Q: What is the target, and where on it does the starting nanobody sit? The two sequences are these, each numbered sequentially along its chain.

Target: MLRGASEDQIDQTAPQLEAASIRVWAHEGVLYIESDRRTRAEVYTRSGALYKRIDVAEGQTREPLAEGFYVVVIDGKTHKVVVK

Starting nanobody: QVQLQESGGGLVQAGGSLRLSCAASGRTSSIRGMGWFRQAPGKEREFVATINKVIDLTYYTDSVKGRFTISRDNAKNTVYLQMNSLKPDDTAVYYCAALVNPYRPLTDVTSFDYWGQGTQVTVSS

In silico complex, binder last:
């Protein structure tokens, strides 16, 4: 269904094609990770201890977490989140 | 194995400053955190300041916040403790420590697997 245009329609004049992206946020006790690829996340607590590793699928991943401050590391990048 | 070498201790008057250094060697790629603990005569070894190498967060015991700063030089596998506004109560042997188990907290002495020999810091009135 999602193939609305030919693969041959790549525009050579638009070098601003979006790179792969990962978004991390929290809402109502749940950590969300939106990823354009399969990867792995590491979740660190406020004390600096690794709390868990999460397998991240392409699309949205949801992980319930206790309230607190966390640092989520994905593909070498850190994301500070507060889970309420 | 990891080896740790402290330097920079000494005698200083209250209100003065001192900078400690700790160089790590050996299997340094396994190190997840490093920092400083101290032990005064007759006391248990206590947490002073540590840094998580993966997320670059630093931790300080309350009595040193605002006076001590931990930093690192990744190229040299070295951590530093800049100690300002020193007080007689800061007198202790200061130990560098390294943590390799990522599931352990950075503020607990029992989390750390490797230790230096210690360097004496003496703060006179």
């Amino acid at each position: 269904m999602l193939r609305g245009a030919s693969e041959d329609q790549i525009d050579q004049t638009a070098p601003q094609l979006e790179a792969a992206s990962i978004r991390v946020w929290a809402h109502e006790g749940v950590l969300y990770i939106e990823s354009d690829r399969r990867t792995r996340a590491e979740v660190y607590t406020r004390s600096g201890a690794l709390y868990k590793r999460i397998d991240v699928a392409e699309g949205q991943t949801r992980e319930p977490l206790a309230e607190g401050f966390y640092v989520v590391v994905i593909d070498g990048k850190t994301h500070k989140v507060v889970v309420k | 194995q990891v080896q740790l070498q402290e330097s920079g201790g000494g005698l200083v008057q209250a209100g003065g400053s001192l900078r400690l250094s700790c160089a790590a060697s050996g299997r340094t790629s396994s190190i997840r955190g490093m920092g400083w603990f101290r032990q005064a005569p007759g006391k248990e070894r206590e947490f002073v300041a540590t840094i998580n190498k993966v997320i670059d967060l630093t931790y300080y015991t309350d009595s040193v916040k605002g006076r001590f700063t931990i930093s690192r030089d990744n190229a040299k596998n070295t951590v530093y403790l800049q100690m300002n506004s020193l007080k007689p109560d800061d007198t202790a042997v200061y130990y560098c420590a390294a943590l390799v188990n990522p599931y352990r907290p950075l503020t607990d002495v029992t989390s750390f697997d490797y230790w230096g020999q210690g360097t004496q810091v003496t703060v006179s009135s």

A: The target is a secretion system C-terminal sorting domain-containing protein from Tannerella serpentiformis, and the sequence may be only one domain of it. Domains of this family typically act as the tag that sends a bacterial protein out through the type IX secretion system. Everything discussed here, structures and outcomes alike, is computed; none of it is measured in an assay.

The site combines a strand surface with a loop. The target's strands offer Y44, Y51, R53, F69, V71, V73, T78 and K80, a largely greasy patch with some positive charge. Its loop runs from R46 through S47, G48 and A49 to L50, and exposes backbone that can hydrogen-bond.

In the starting model, all three binder loops take part. In CDR1, R32 forms a salt bridge with target E42 and a hydrogen bond to Y44. In CDR2, V54 and I55 cover the greasy patch, while the side chains of N52 and Y59 hydrogen-bond to the target's loop backbone. In CDR3, P102 and L106 pair backbone to backbone with L50 and S47, and Y103 lies against L50 and hydrogen-bonds to R53.

Q: Start with CDR1. Is R32I predicted to be a favourable change for binding the target?

A: Yes, favourable: the variant is predicted to bind better than the start, and it becomes the template. R32 has a salt bridge with target E42 and a hydrogen bond to Y44, but it also sits near R53, another positive charge. I32 makes no steady contact at all. A likely reason for the gain is that removing the arginine relieves the repulsion from R53, which outweighs the lost bonds.

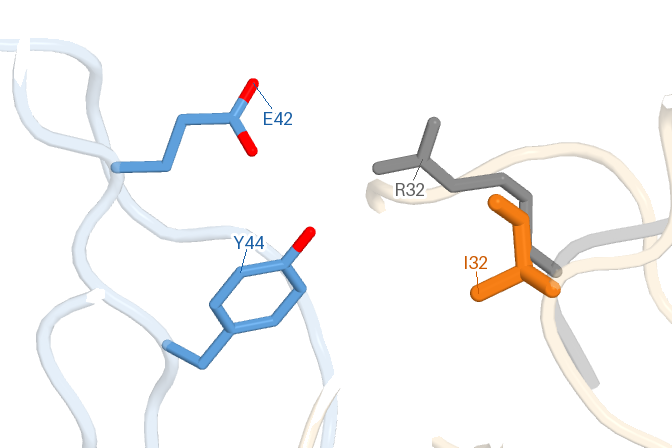
R32I in close-up, with the old side chain in gray, the new one in orange and target residues E42 and Y44 in blue. Each close-up shows one of several predicted models, with close polar atoms joined by dashes; the text counts only contacts that most of the models share.

Q: Does I55P+L57R+L106Y hurt the binder's predicted binding?

A: Yes, it hurts predicted binding, and by a large margin, so the template stays. Before the change, I55 in CDR2 covers target Y44 and V71, its neighbour L57 grazes F69, V71 and K80, and L106 in CDR3 pairs with the S47 backbone and rests on G48. With all three replaced, the model finds no pose it can trust, so the new contacts can't be read. One plausible factor is charge, since R57 would arrive close to the target's K80, but the three substitutions can't be separated here.

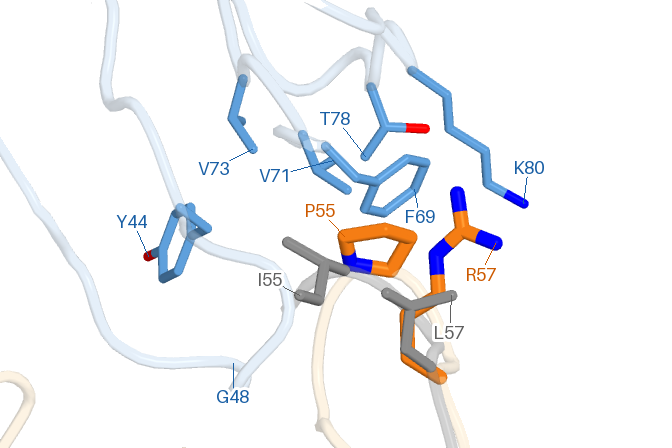
I55P and L57R, with the variant laid onto the earlier design's pose, near target residues Y44, F69, V71 and K80.

Q: Does the T58P variant lose predicted affinity for the target?

A: Yes, affinity is predicted to be lost, and the template is kept. Residue 58, in CDR2, has no steady contact with the target either as threonine or as proline. The change shows up next door: the binder's Y59 loses its hydrogen bond to the R46 backbone, though it now rests against R46 and G48, and T107 gains contact with S47. Proline is rigid, so it probably disturbs the loop that positions Y59, and the added contacts don't make up for it.

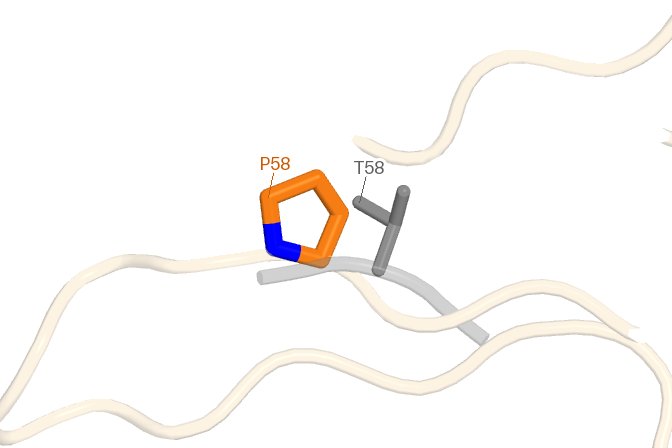
T58P in CDR2, where no target residue is close enough to be drawn.

Q: Is T107Y predicted to be a favourable change for binding the target?

A: Yes, favourable: predicted binding improves, and Y107 joins I32 in the template. T107, in CDR3, has no steady contact in the template, whereas Y107 lies against target S47. The larger aromatic side chain probably helps by covering surface that threonine leaves open.

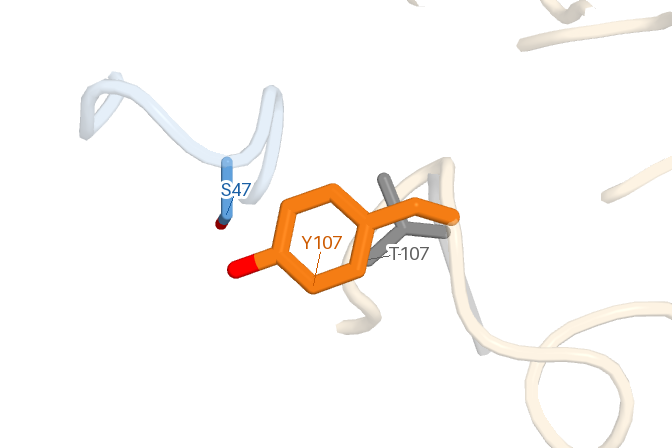
T107Y in CDR3 beside target residue S47.

Q: Does I55V hurt the binder's predicted binding?

A: Yes, it hurts predicted binding badly, and isoleucine stays in the template. This is a small change in CDR2, and the listed contacts don't move: V55 still covers target Y44 and V71, just as I55 does. Valine is one carbon smaller, so it may fill the greasy patch less completely, but the contacts alone don't account for so large a drop.

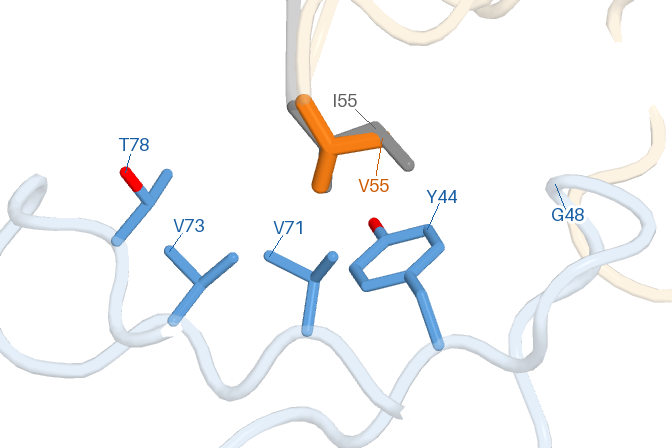
I55V over target residues Y44, V71, V73 and T78.

Q: Does the P105N variant lose predicted affinity for the target?

A: No, affinity is predicted to be about the same, and the template keeps its proline. P105, in CDR3, only grazes target S47 and A49. N105 settles more firmly against S47, yet that brings no predicted gain. The position is probably at the edge of the interface, where a small polar residue does as well as proline.

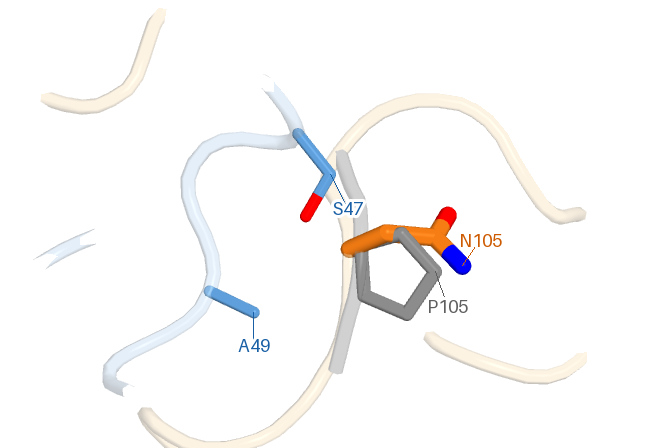
P105N near target residues S47 and A49.

Q: Is D56E predicted to be a favourable change for binding the target?

A: Neutral, neither favourable nor harmful in the prediction, so it is not carried forward. Residue 56, in CDR2, has no steady contact with the target as either aspartate or glutamate. The charge is also the same, which leaves little reason for binding to change.

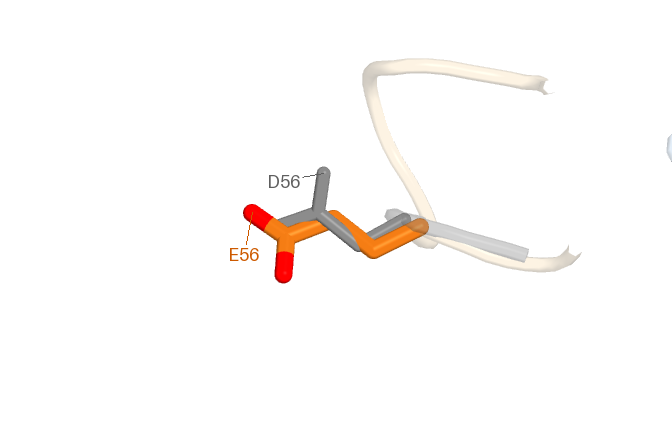
D56E in CDR2, where no target residue is close enough to be drawn.

Q: Does L106T hurt the binder's predicted binding?

A: No, predicted binding is essentially unchanged, and leucine stays. In CDR3, L106 pairs backbone to backbone with target S47 and rests its side chain on G48. T106 keeps the backbone pairing and gives up the contact with G48, but its side chain adds a hydrogen bond to the S47 backbone. A polar contact seems to stand in for a greasy one.

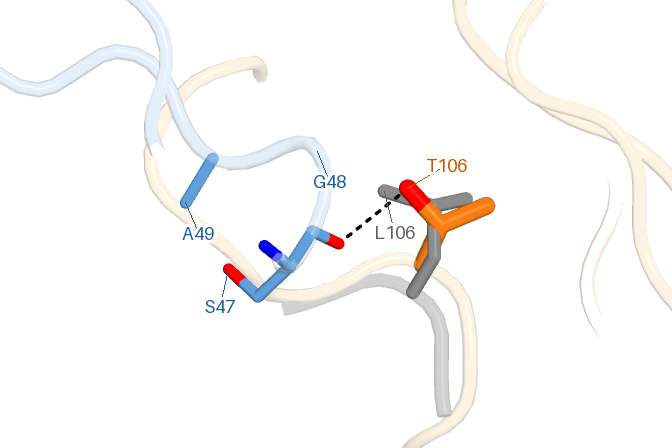
L106T beside target residues S47, G48 and A49.

Q: Does the I32Q+I55V+Y103E variant lose predicted affinity for the target?

A: Yes, affinity is predicted to fall far below the template's, and none of the three is kept. In the template, I32 touches nothing steadily, I55 covers target Y44 and V71, and Y103 in CDR3 lies against L50 and hydrogen-bonds to R53. The variant gives no dependable pose, so its contacts can't be compared. I55V is already costly alone, which makes it a likely contributor; the shares of I32Q and Y103E remain open.

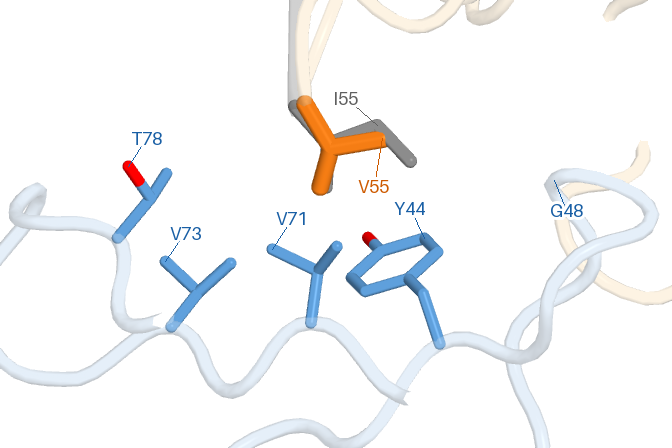
I55V, from the variant I32Q+I55V+Y103E, over target residues Y44, V71, V73 and T78.

Q: Taken alone, is Y103E predicted to be a favourable change for binding the target?

A: No, unfavourable: the variant is predicted to bind worse, and the template keeps Y103. The tyrosine's ring lies against target L50, and the residue also hydrogen-bonds to R53. E103 only brushes A49, L50 and R53. A negative charge near R53 might look attractive, but no salt bridge forms in the model, and the loss of the aromatic ring from L50 is the likelier reason for the drop.

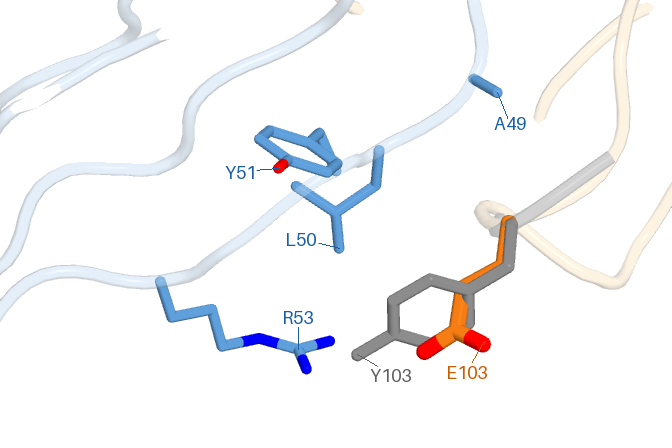
Y103E near target residues A49, L50, Y51 and R53.

Q: Does P102G hurt the binder's predicted binding?

A: Yes, it hurts predicted binding severely, and the proline stays. P102, in CDR3, pairs backbone to backbone with target L50 and also rests its ring on that leucine. With glycine there, the model no longer settles on a reliable pose. Glycine has no side chain to cover L50 and makes the loop more flexible, which probably costs the design its hold at this point.

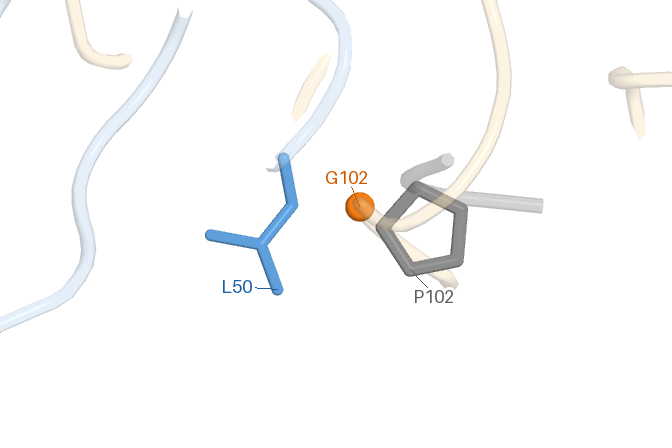
P102G beside target residue L50.

Q: Does the P105S+L106R+Y107F variant lose predicted affinity for the target?

A: Yes, a great deal of affinity is predicted to be lost, and the template is unchanged. These are three neighbours in CDR3: P105 grazes target S47 and A49, L106 pairs with S47 and rests on G48, and Y107 lies against S47. Once all three change, no trustworthy pose remains. L106R puts a bulky positive charge where the smaller, uncharged threonine is tolerated, so it is a reasonable suspect, but nothing here isolates it.

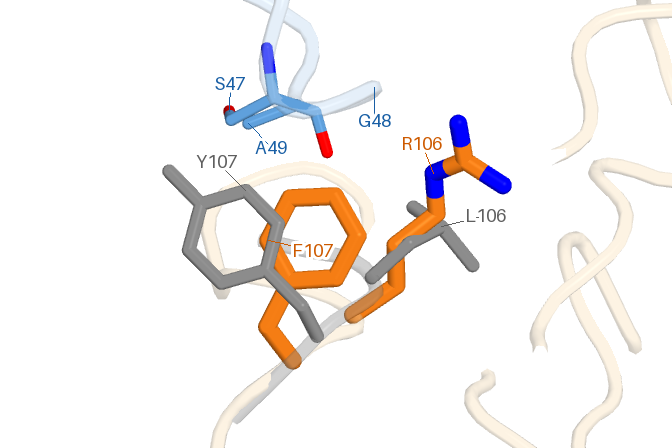
L106R and Y107F, with the variant laid onto the earlier design's pose, near target residues S47, G48 and A49.

Q: Is N52L+P105L+Y107T predicted to be a favourable change for binding the target?

A: No, unfavourable, and strongly so; the template holds. In CDR2, the N52 side chain hydrogen-bonds to the backbone of target G48, while P105 and Y107 both meet S47 from CDR3. The variant has no pose firm enough to read. Leucine can't make the side-chain hydrogen bond that N52 makes, which may be part of the cause, though the three changes come together.

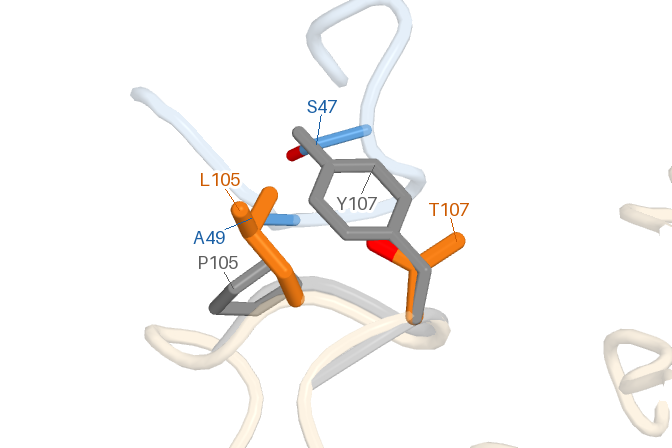
P105L and Y107T, with the variant laid onto the earlier design's pose, near target residues S47 and A49.

Q: Does I32Q+N52Q+Y107T hurt the binder's predicted binding?

A: No, it helps: predicted binding improves, and all three substitutions enter the template. Q52 keeps the hydrogen bond to the backbone of target G48 and now rests against G48 as well. Q32 just grazes Y44. T107, the starting residue again, gives up the contact with S47, so that contact is not essential. The longer side chain of Q52 is the clearest gain in the contacts, but the set alone doesn't show which change matters.

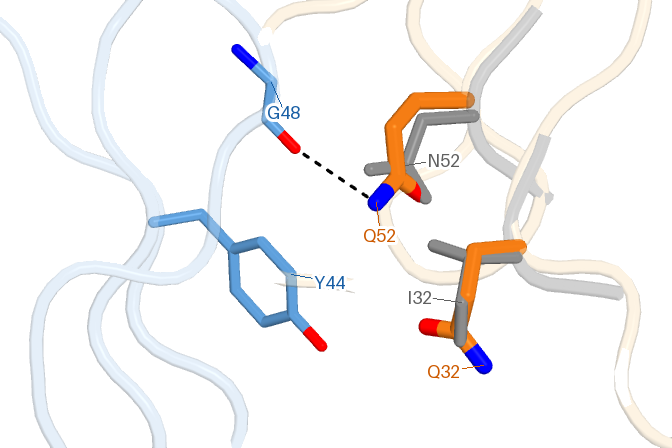
I32Q and N52Q near target residues Y44 and G48.

Q: Does the I55V+D56E+Y103E variant lose predicted affinity for the target?

A: Yes, much of it is predicted to be lost, and the template stays. V55 still covers target Y44 and V71, E56 still touches nothing steadily, and E103 only skims A49, L50 and R53, without the tyrosine's hydrogen bond to R53. On the earlier template, I55V and Y103E are each harmful alone while D56E is neutral, so the first two probably carry the damage here.

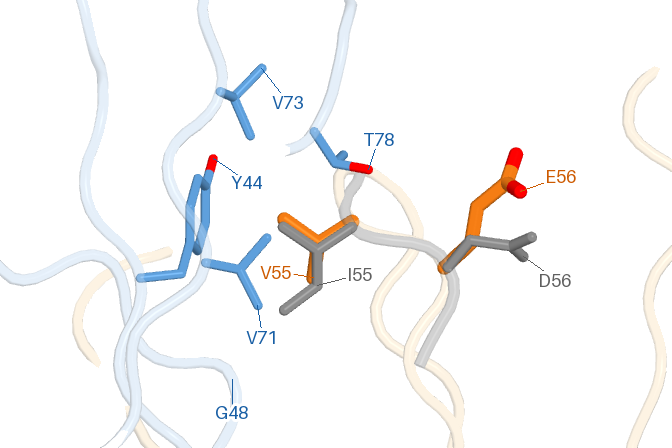
I55V and D56E, with target residues Y44, V71, V73 and T78.

Q: Is Q52N, which puts the original asparagine back, predicted to be a favourable change for binding the target?

A: No, unfavourable by a wide margin, so Q52 stays. N52 still hydrogen-bonds to the backbone of target G48 but no longer rests against that residue. This isolates position 52: with Q32 and T107 in place, glutamine is strongly preferred. Its extra length probably lets it cover G48 while keeping the hydrogen bond.

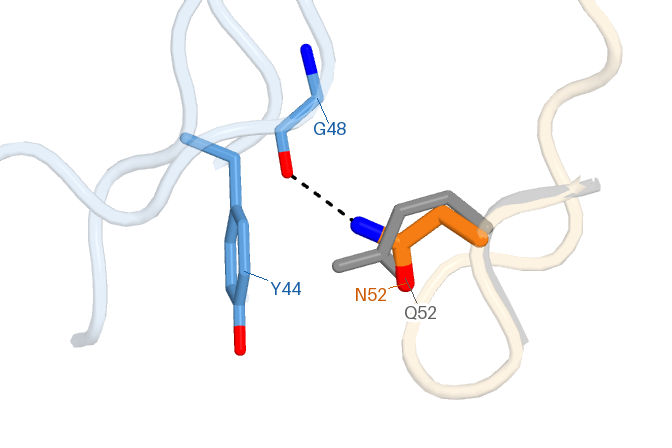
Q52N near target residues Y44 and G48.

Q: Which design is the overall best, then?

A: It is the template that carries Q32, Q52 and T107. It differs from the start by R32Q+N52Q only, since position 107 is back to threonine, and it is predicted to bind far better than the start, with a confident modelled interface.

Final nanobody: QVQLQESGGGLVQAGGSLRLSCAASGRTSSIQGMGWFRQAPGKEREFVATIQKVIDLTYYTDSVKGRFTISRDNAKNTVYLQMNSLKPDDTAVYYCAALVNPYRPLTDVTSFDYWGQGTQVTVSS

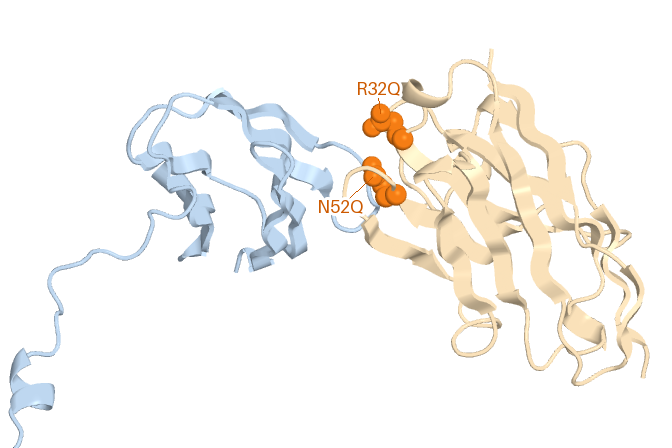
The whole final complex, with the target in pale blue, the binder in pale orange and the side chains that differ from the start as orange spheres.

Q: What does this target want from a binder?

A: The predictions favor a greasy CDR2 tip, a polar reach to the loop backbone and a well-shaped CDR3. At position 55, isoleucine belongs over the target's Y44 and V71; even valine is costly. V54 also covers Y44, though no variant tests it. At position 52, the side chain should hydrogen-bond to the G48 backbone and be long enough to rest on G48, as glutamine does. Y59 bonds to the backbone of R46 and G48, and a proline beside it at 58 is best avoided.

In CDR3, P102 and Y103 hold L50, and Y103 also reaches R53; glycine at 102 and glutamate at 103 are both predicted to be harmful. Position 106 accepts leucine or threonine, while tyrosine and arginine appear only in failed combinations, so their own effects are unknown. Position 105 tolerates asparagine, and 56 accepts either acid. At 107, tyrosine helps in one template, yet the best design has threonine, so the preference is unsettled.

At position 32, near the target's R53, an uncharged residue looks better than arginine: isoleucine helps alone, while glutamine is present in the best design but never tested by itself. The broader lesson is that a salt bridge on paper doesn't guarantee a gain, and that a contact list can look unchanged while predicted binding falls sharply.